User: The target is a putative Zn peptidase from Gottschalkia purinilytica.

Target sequence: MTLEEVIPVKQTNFLEDKANLILVRNSIIHPYQINLHKIIRNLGNIRVLCMDQDSRVIIRQSSAIIIINNKLPPKEQNQELAEELSHIILHCGNQVKYKKDIILDKQESQAKRMSAYLLCPMFMLKNVKIMENTYLMIEELAELFNVTYEFMEYRLSLIFGQDLNLIVHHKQNFYGYIPIE

Starting minibinder: QEDLLDILKALQIFFKGEFKDVANNEAYKKLERAFEEMEDRVNSGDGDSEEEIENLFESFLDLVFDAMQ

Predicted complex (target, then binder):
């Protein structure tokens, strides 16, 4: 049994389709191959700076600078890199600007969703094996995709909705379950 | 204002790293002087407009992006 068998109908949206295309074009088809720097190199004209500053992206015509907060743990740095890269891919956002409005909030939400699609893509998630009569653990998925527990929880919420019921094993305790029939 | 100055300082370090092999970069020297003058005005308590800080930031960005090409 794989995760595909418990996922609602394989309906993807435009953002998810775009992320999958980028991954496949960069020959990234397995979790261990996920490498945002490979994608960045192939896009071109993008420079990544790791420094003690809030993460952000600065976009100029055909070029961009991504700033990543180097005080964050490595997994969180990579997750922020995915979000800033998503702004570039979506051609939206210059985080140096001070204006806030509902259009900017929509762009931030889209970039956050796309970052989850890039780091935890559906076509890889659906191939994860689930042993019969067992529960899927969010922590195991997070380790497989090299993301934080919270990030994987968010990714799964995009699939199963806000009333996510996942079984999480943590030192012989569990918090929830995915219905497996 | 303070966030922009911190970003400018960080981008100055990036510029030095990318162009350390270019002797006497006049564009960089002009930017460094402008940055020093702005710091002096802020430190002396003169009213410093957000617009002047933004204009200096944009000028530095132009240098950085031109150097990336």
């Amino acid at each position: 049994m794989t995760l595909e068998e418990v996922i609602p109908v394989k309906q993807t949206n435009f953002l998810e389709d775009k992320a999958n295309l980028i991954l496949v074009r960069n020959s990234i088809i397995h979790p261990y191959q996920i490498n945002l720097h490979k994608i960045i190199r192939n896009l071109g004209n993008i420079r990544v700076l790791c420094m003690d500053q809030d993460s952000r992206v600065i976009i100029r015509q055909s070029s961009a600078i991504i700033i990543i907060n180097n005080k964050l743990p490595p997994k969180e740095q990579n997750q922020e890199l995915a979000e800033e890269l998503s702004h570039i891919i979506l051609h939206c956002g210059n985080q140096v600007k001070y204006k806030k409005d509902i259009i900017l909030d929509k762009q931030e939400s889209q970039a956050k969703r796309m970052s989850a699609y890039l780091l935890c893509p559906m076509f890889m998630l659906k191939n994860v094996k689930i042993m019969e009569n067992t529960y899927l653990m969010i922590e195991e998925l997070a380790e497989l995709f090299n993301v934080t527990y919270e990030f994987m929880e968010y990714r799964l919420s995009l699939i199963f909705g806000q009333d996510l019921n996942l079984i999480v094993h943590h030192k012989q305790n569990f918090y929830g379950y995915i219905p497996i029939e | 204002q303070e966030d922009l100055l911190d970003i400018l300082k960080a981008l100055q370090i990036f510029f030095k790293g990318e162009f350390k092999d270019v002797a006497n970069n006049e564009a960089y020297k002009k930017l460094e002087r402008a940055f020093e003058e702005m710091e002096d005005r802020v430190n002396s308590g003169d009213g410093d407009s957000e617009e002047e800080i933004e204009n200096l930031f944009e000028s530095f960005l132009d240098l950085v992006f031109d150097a990336m090409q």

All structures and binding effects here are computed, so they are plausible guesses rather than measurements.

What does L4I+A10I+E50L do to the binder?

Expert: Predicted affinity falls, so the starting design remains the parent sequence. In it, binder L4 rests against target Y98 and binder A10 against target M51, while binder E50 has no steady partner. The variant cannot be placed reliably, and no single edit can be blamed.

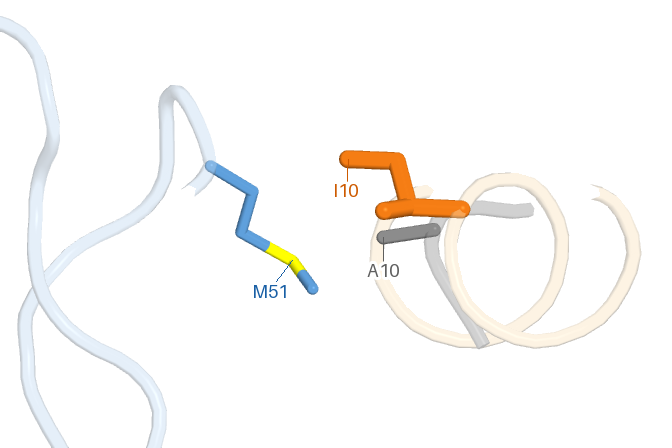
A10I beside target M51, with the old side chain gray, the new one orange and target residues blue. These views use one predicted model apiece and draw its polar contacts as dashes; the text goes by what most predictions agree on, which may be fewer bonds.

User: What about L61P?

Expert: It is predicted to be very harmful and is dropped. L61, in the binder's third helix, lies against I58 and R60 on a target strand. With proline, no dependable binding pose emerges, probably because proline lacks the backbone NH needed to keep this helix regular.

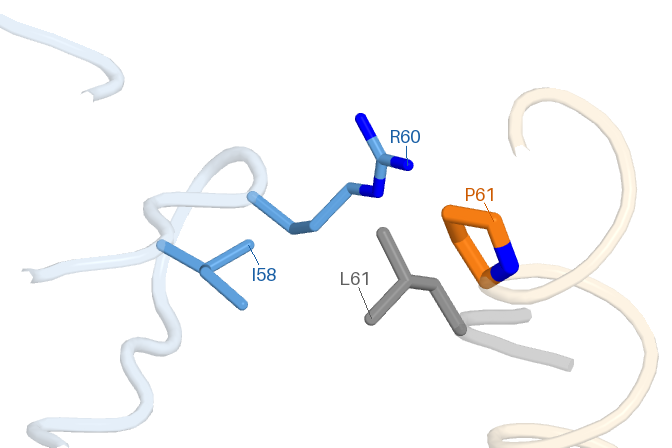
L61P laid onto the parent's pose, with target I58 and R60.

User: And E58D?

Expert: This edit is predicted to be harmless, with no gain, so the parent sequence stays. Binder E58 forms a salt bridge with target R60. Aspartate keeps the charge but is one carbon shorter and only grazes that arginine, which suggests some tolerance in reach here.

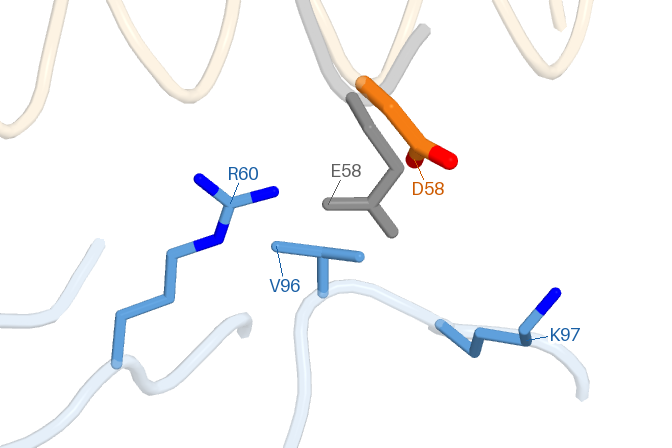
E58D with target R60, V96 and K97.

User: How does F14W fare?

Expert: Predicted affinity rises sharply, and this variant becomes the parent sequence. F14, in the binder's first helix, contacts target R47 and L49. Tryptophan keeps both and also reaches target I65, so its larger ring probably covers more of the nonpolar surface on these strands.

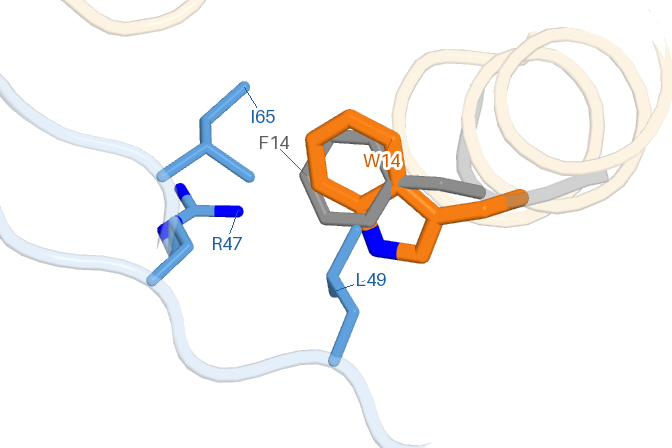
F14W with target R47, L49 and I65.

User: What happens with F19I+F57L+L61I?

Expert: The combination is predicted to be harmful and is not kept. Binder loop residue 19 loses its faint contact with target R47. Binder residue 57 trades light touches on target I58 and V96 for packing against Y98, and residue 61 moves from target I58 to R60 and I65. The whole binder shifts, its W14 leaving target R47 and meeting M51. Removing two aromatic rings may change how it sits, but the edits' effects cannot be separated.

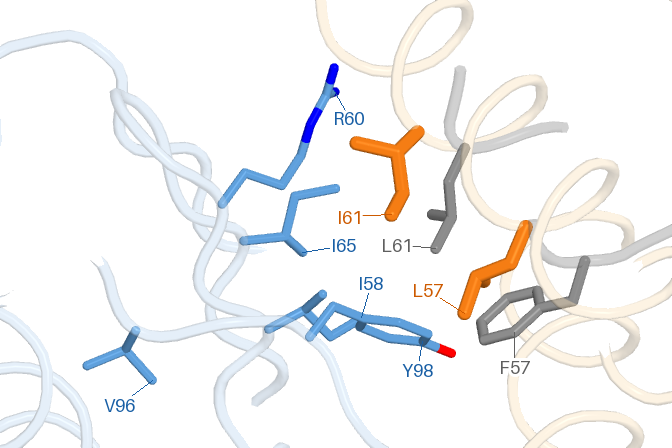
F57L+L61I with target I58, R60, I65, V96 and Y98.

User: And K20P+E58D+L61I?

Expert: Predicted affinity is about level, and the parent sequence stands. Binder loop residue 20 has no lasting target contact before or after. Binder D58 holds the salt bridge to target R60 this time, and binder I61 touches target R60 as well as I58. Elsewhere, binder L11 and F57 gain packing on target I67 and I58 respectively, while W14 loses target R47.

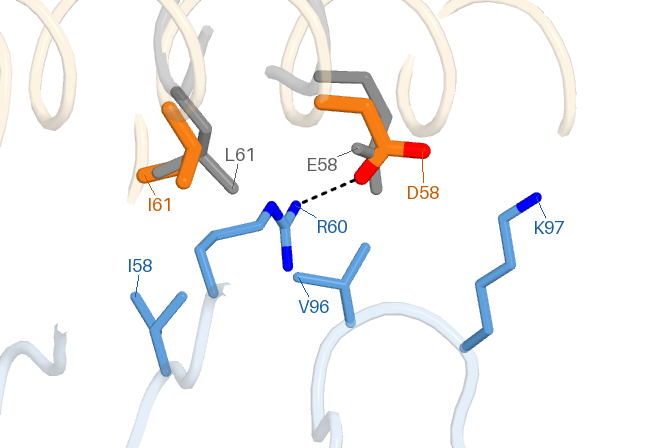
E58D+L61I with target I58, R60, V96 and K97.

User: What does F35Y do?

Expert: Predicted affinity falls, so phenylalanine stays. Neither side chain at this site in the binder's second helix steadily touches the target, so contacts do not explain the result. The added hydroxyl might disturb the binder's own packing.

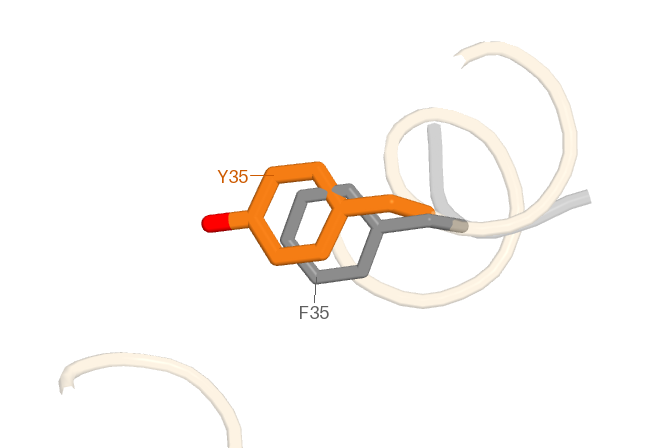
F35Y, with no target residue near enough to draw.

User: How about G47P+L61I+M68L?

Expert: Together they are predicted to be helpful, and all three enter the parent sequence. At the end of the binder's third helix, L68 keeps methionine's contacts with target R47 and I65, adding L49 and a backbone hydrogen bond to R47. Binder I61 again spans target I58 and R60, while binder loop residue 47 still has no steady partner. Binder L11 and W14 gain target M51, though W14's packing and E18's salt bridge with target R47 disappear. M68L is a plausible contributor, but no variant isolates it.

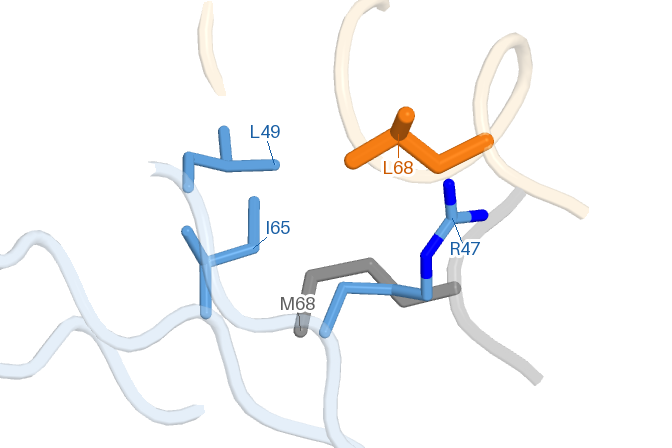
M68L with target R47, L49 and I65, the old binder laid onto the new pose.

User: What comes of A10F+F65E?

Expert: Predicted affinity falls steeply, and the pair is discarded. In the parent, binder A10 meets target M51, and binder F65 nestles among target I58, R60, S63, A64 and I65. The variant has no reliable pose. Burying a charge in that largely nonpolar site is probably costly, and a ring at position 10 may also crowd the interface.

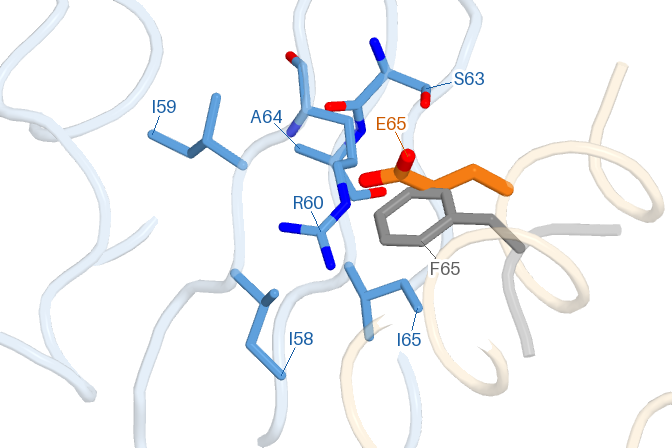
F65E laid onto the parent's pose, with target I58, I59, R60, S63, A64 and I65.

User: And L4N?

Expert: It is predicted to be strongly harmful and is left out. Binder L4 has no steady contact in this parent, and asparagine merely brushes target R56. Binder A10 slips from target M51 to Q53, and binder L68 loses its hydrogen bond to target R47. Local contacts explain little, though asparagine's polarity and weak helix preference could unsettle the first helix.

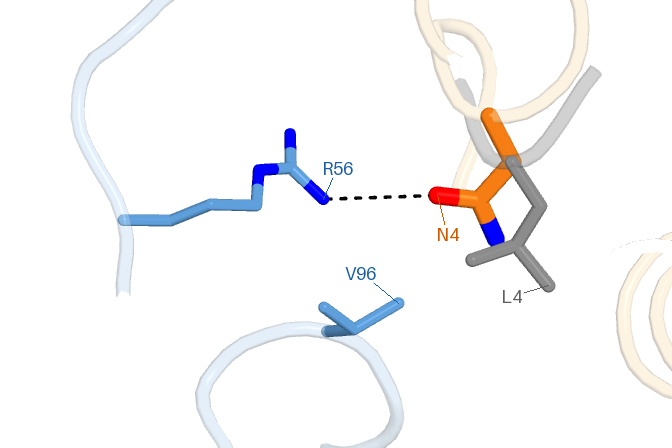
L4N with target R56 and V96.

User: What is the effect of F65L?

Expert: Predicted affinity falls a long way, so binder F65 stays. Leucine retains target R60 and I65 but loses I58, S63 and A64. Binder A10 and L68 lose contacts too. Being hydrophobic seems insufficient here, and the site appears to need the breadth of a ring.

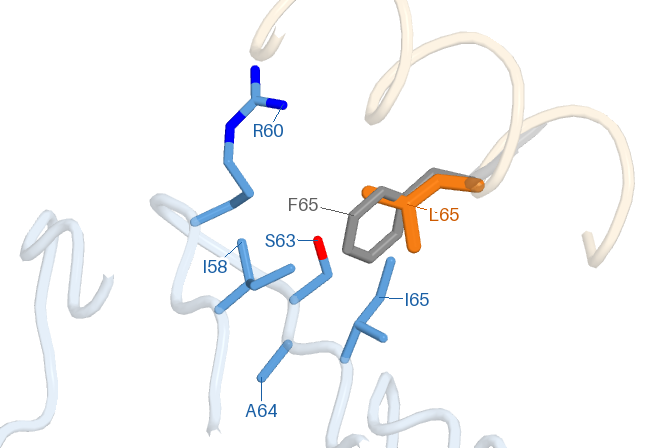
F65L with target I58, R60, S63, A64 and I65.

User: What about L4Y+A10S?

Expert: Predicted affinity rises, making this variant the parent sequence. Binder Y4 reaches target V96, where leucine had no steady partner. Binder S10 exchanges alanine's contact with target M51 for packing and a hydrogen bond with Q53 in a target loop. Binder D6 also gains hydrogen bonds to that glutamine. A small hydroxyl suits the amide, and tyrosine offers a broad face to the valine, so either edit or both may contribute.

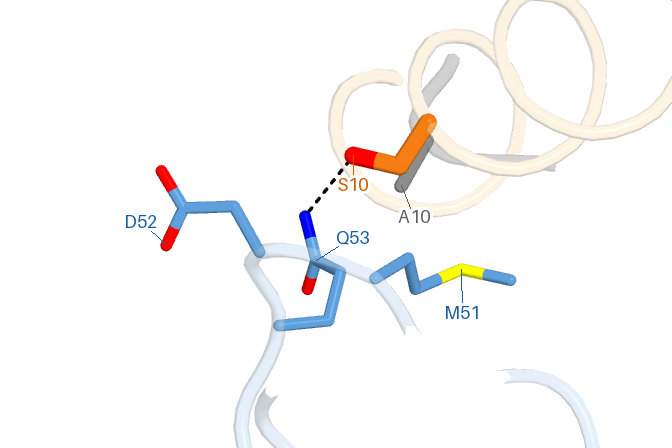
A10S with target M51, D52 and Q53.

User: How does I7L do?

Expert: It is predicted to be harmful and is not adopted. Both isomers, in the binder's first helix, lie against target Q53 and R56, so the contacts leave the loss unexplained. Isoleucine's branching may simply fit better.

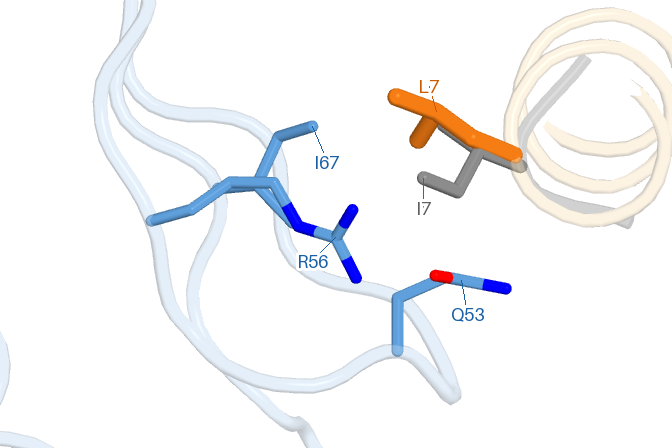
I7L with target Q53, R56 and I67.

User: And I7E?

Expert: Predicted affinity falls sharply, so binder I7 remains. Although target R56 offers a positive charge nearby, the variant finds no trustworthy pose. The position seems to need nonpolar packing along the side chains of target Q53 and R56 more than a charge partner.

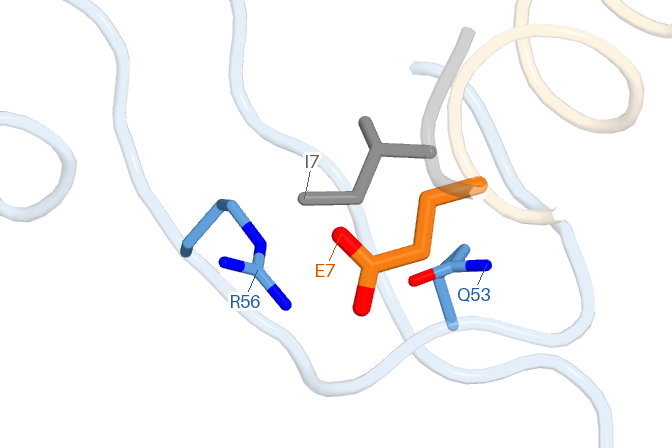
I7E laid onto the parent's pose, with target Q53 and R56.

User: What does E58K+I61V do?

Expert: This pair is predicted to be very harmful and is set aside. The parent's E58 pairs with target R60, and its I61 covers target I58 and R60, whereas the variant's placement is uncertain. Lysine may repel the arginine and valine may leave a gap, but their shares are unknown.

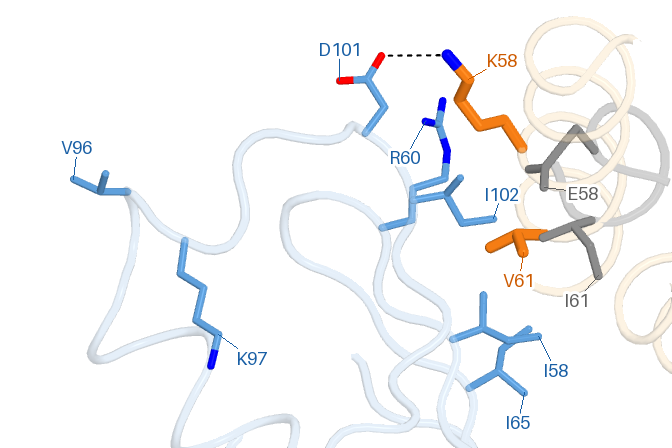
E58K+I61V with target I58, R60, I65, V96, K97, D101 and I102.

User: How about I7L+L11M?

Expert: Predicted affinity falls, leaving the parent sequence unchanged. Binder L7 keeps target Q53 and R56 and adds Y98, while binder M11 touches target M51 as leucine does. I7L alone is also predicted to be harmful, so it may account for the loss, and L11M's own effect is unclear.

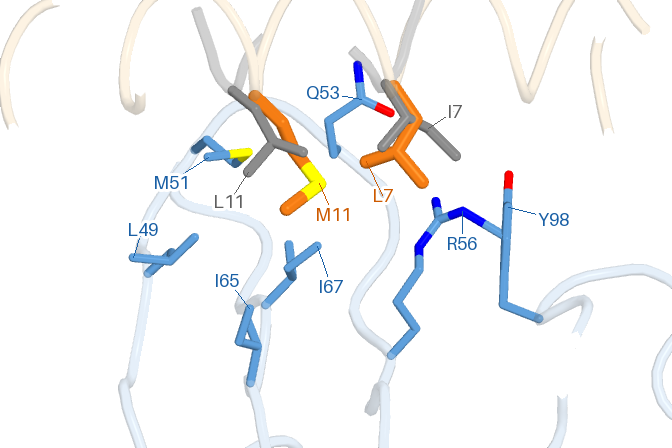
I7L+L11M with target L49, M51, Q53, R56, I65, I67 and Y98.

User: And L11A?

Expert: It is predicted to be severely harmful and is rejected. L11, in the binder's first helix, presses against target M51, and with alanine no reliable pose is found. A lone methyl group probably leaves a hollow in the hydrophobic interface.

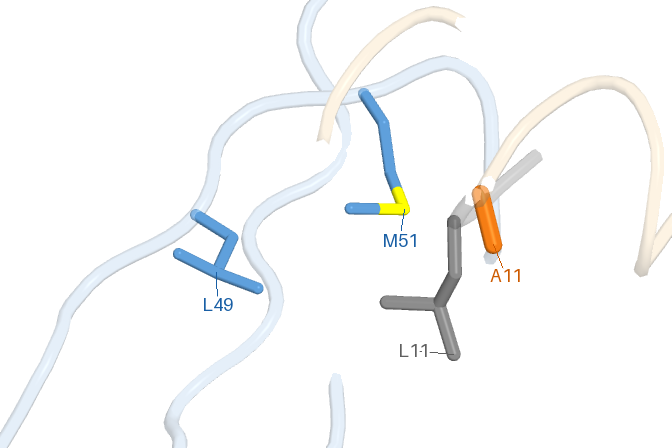
L11A laid onto the parent's pose, with target L49 and M51.

User: Which design is best overall, and what does this target want?

Expert: The best carries L4Y+A10S+F14W+G47P+L61I+M68L, with a confidently modelled interface and predicted affinity far above the start.

Final sequence: QEDYLDILKSLQIWFKGEFKDVANNEAYKKLERAFEEMEDRVNSGDPDSEEEIENLFESFIDLVFDALQ

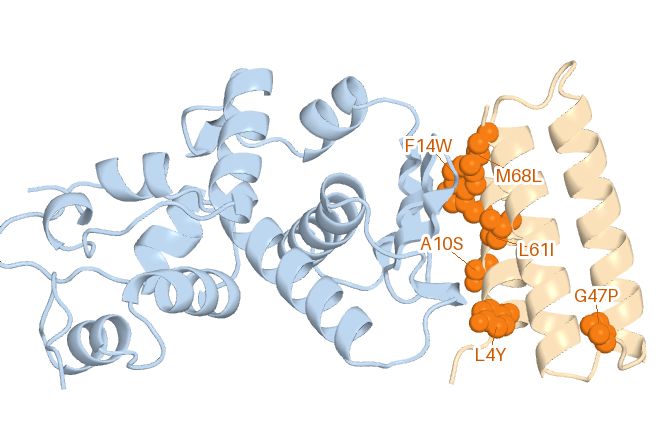
The final complex, with the target pale blue, the binder pale orange and side chains that differ from the start as orange spheres.

The predictions favor hydrophobic side chains on the binder's first and third helices, covering the target's strands. That means large aromatics at binder 14 (tryptophan, on target L49 and M51) and 65 (phenylalanine, among target I58, R60 and I65), isoleucine at 7 and a substantial nonpolar residue such as leucine at 11. Binder Y4, I61 and L68 extend the packing, though each is supported only in combination with other edits.

Around this core, the predictions favor an acid at binder 58, facing target R60, and hydrogen bonds from binder D6 and S10 to target Q53. They argue against shrinking binder 11 or 65, proline at 61, asparagine at 4, leucine or glutamate at 7, and tyrosine at 35. Less certainly, they also disfavor a positive charge at binder 58, a negative one at 65 and bulk at 10.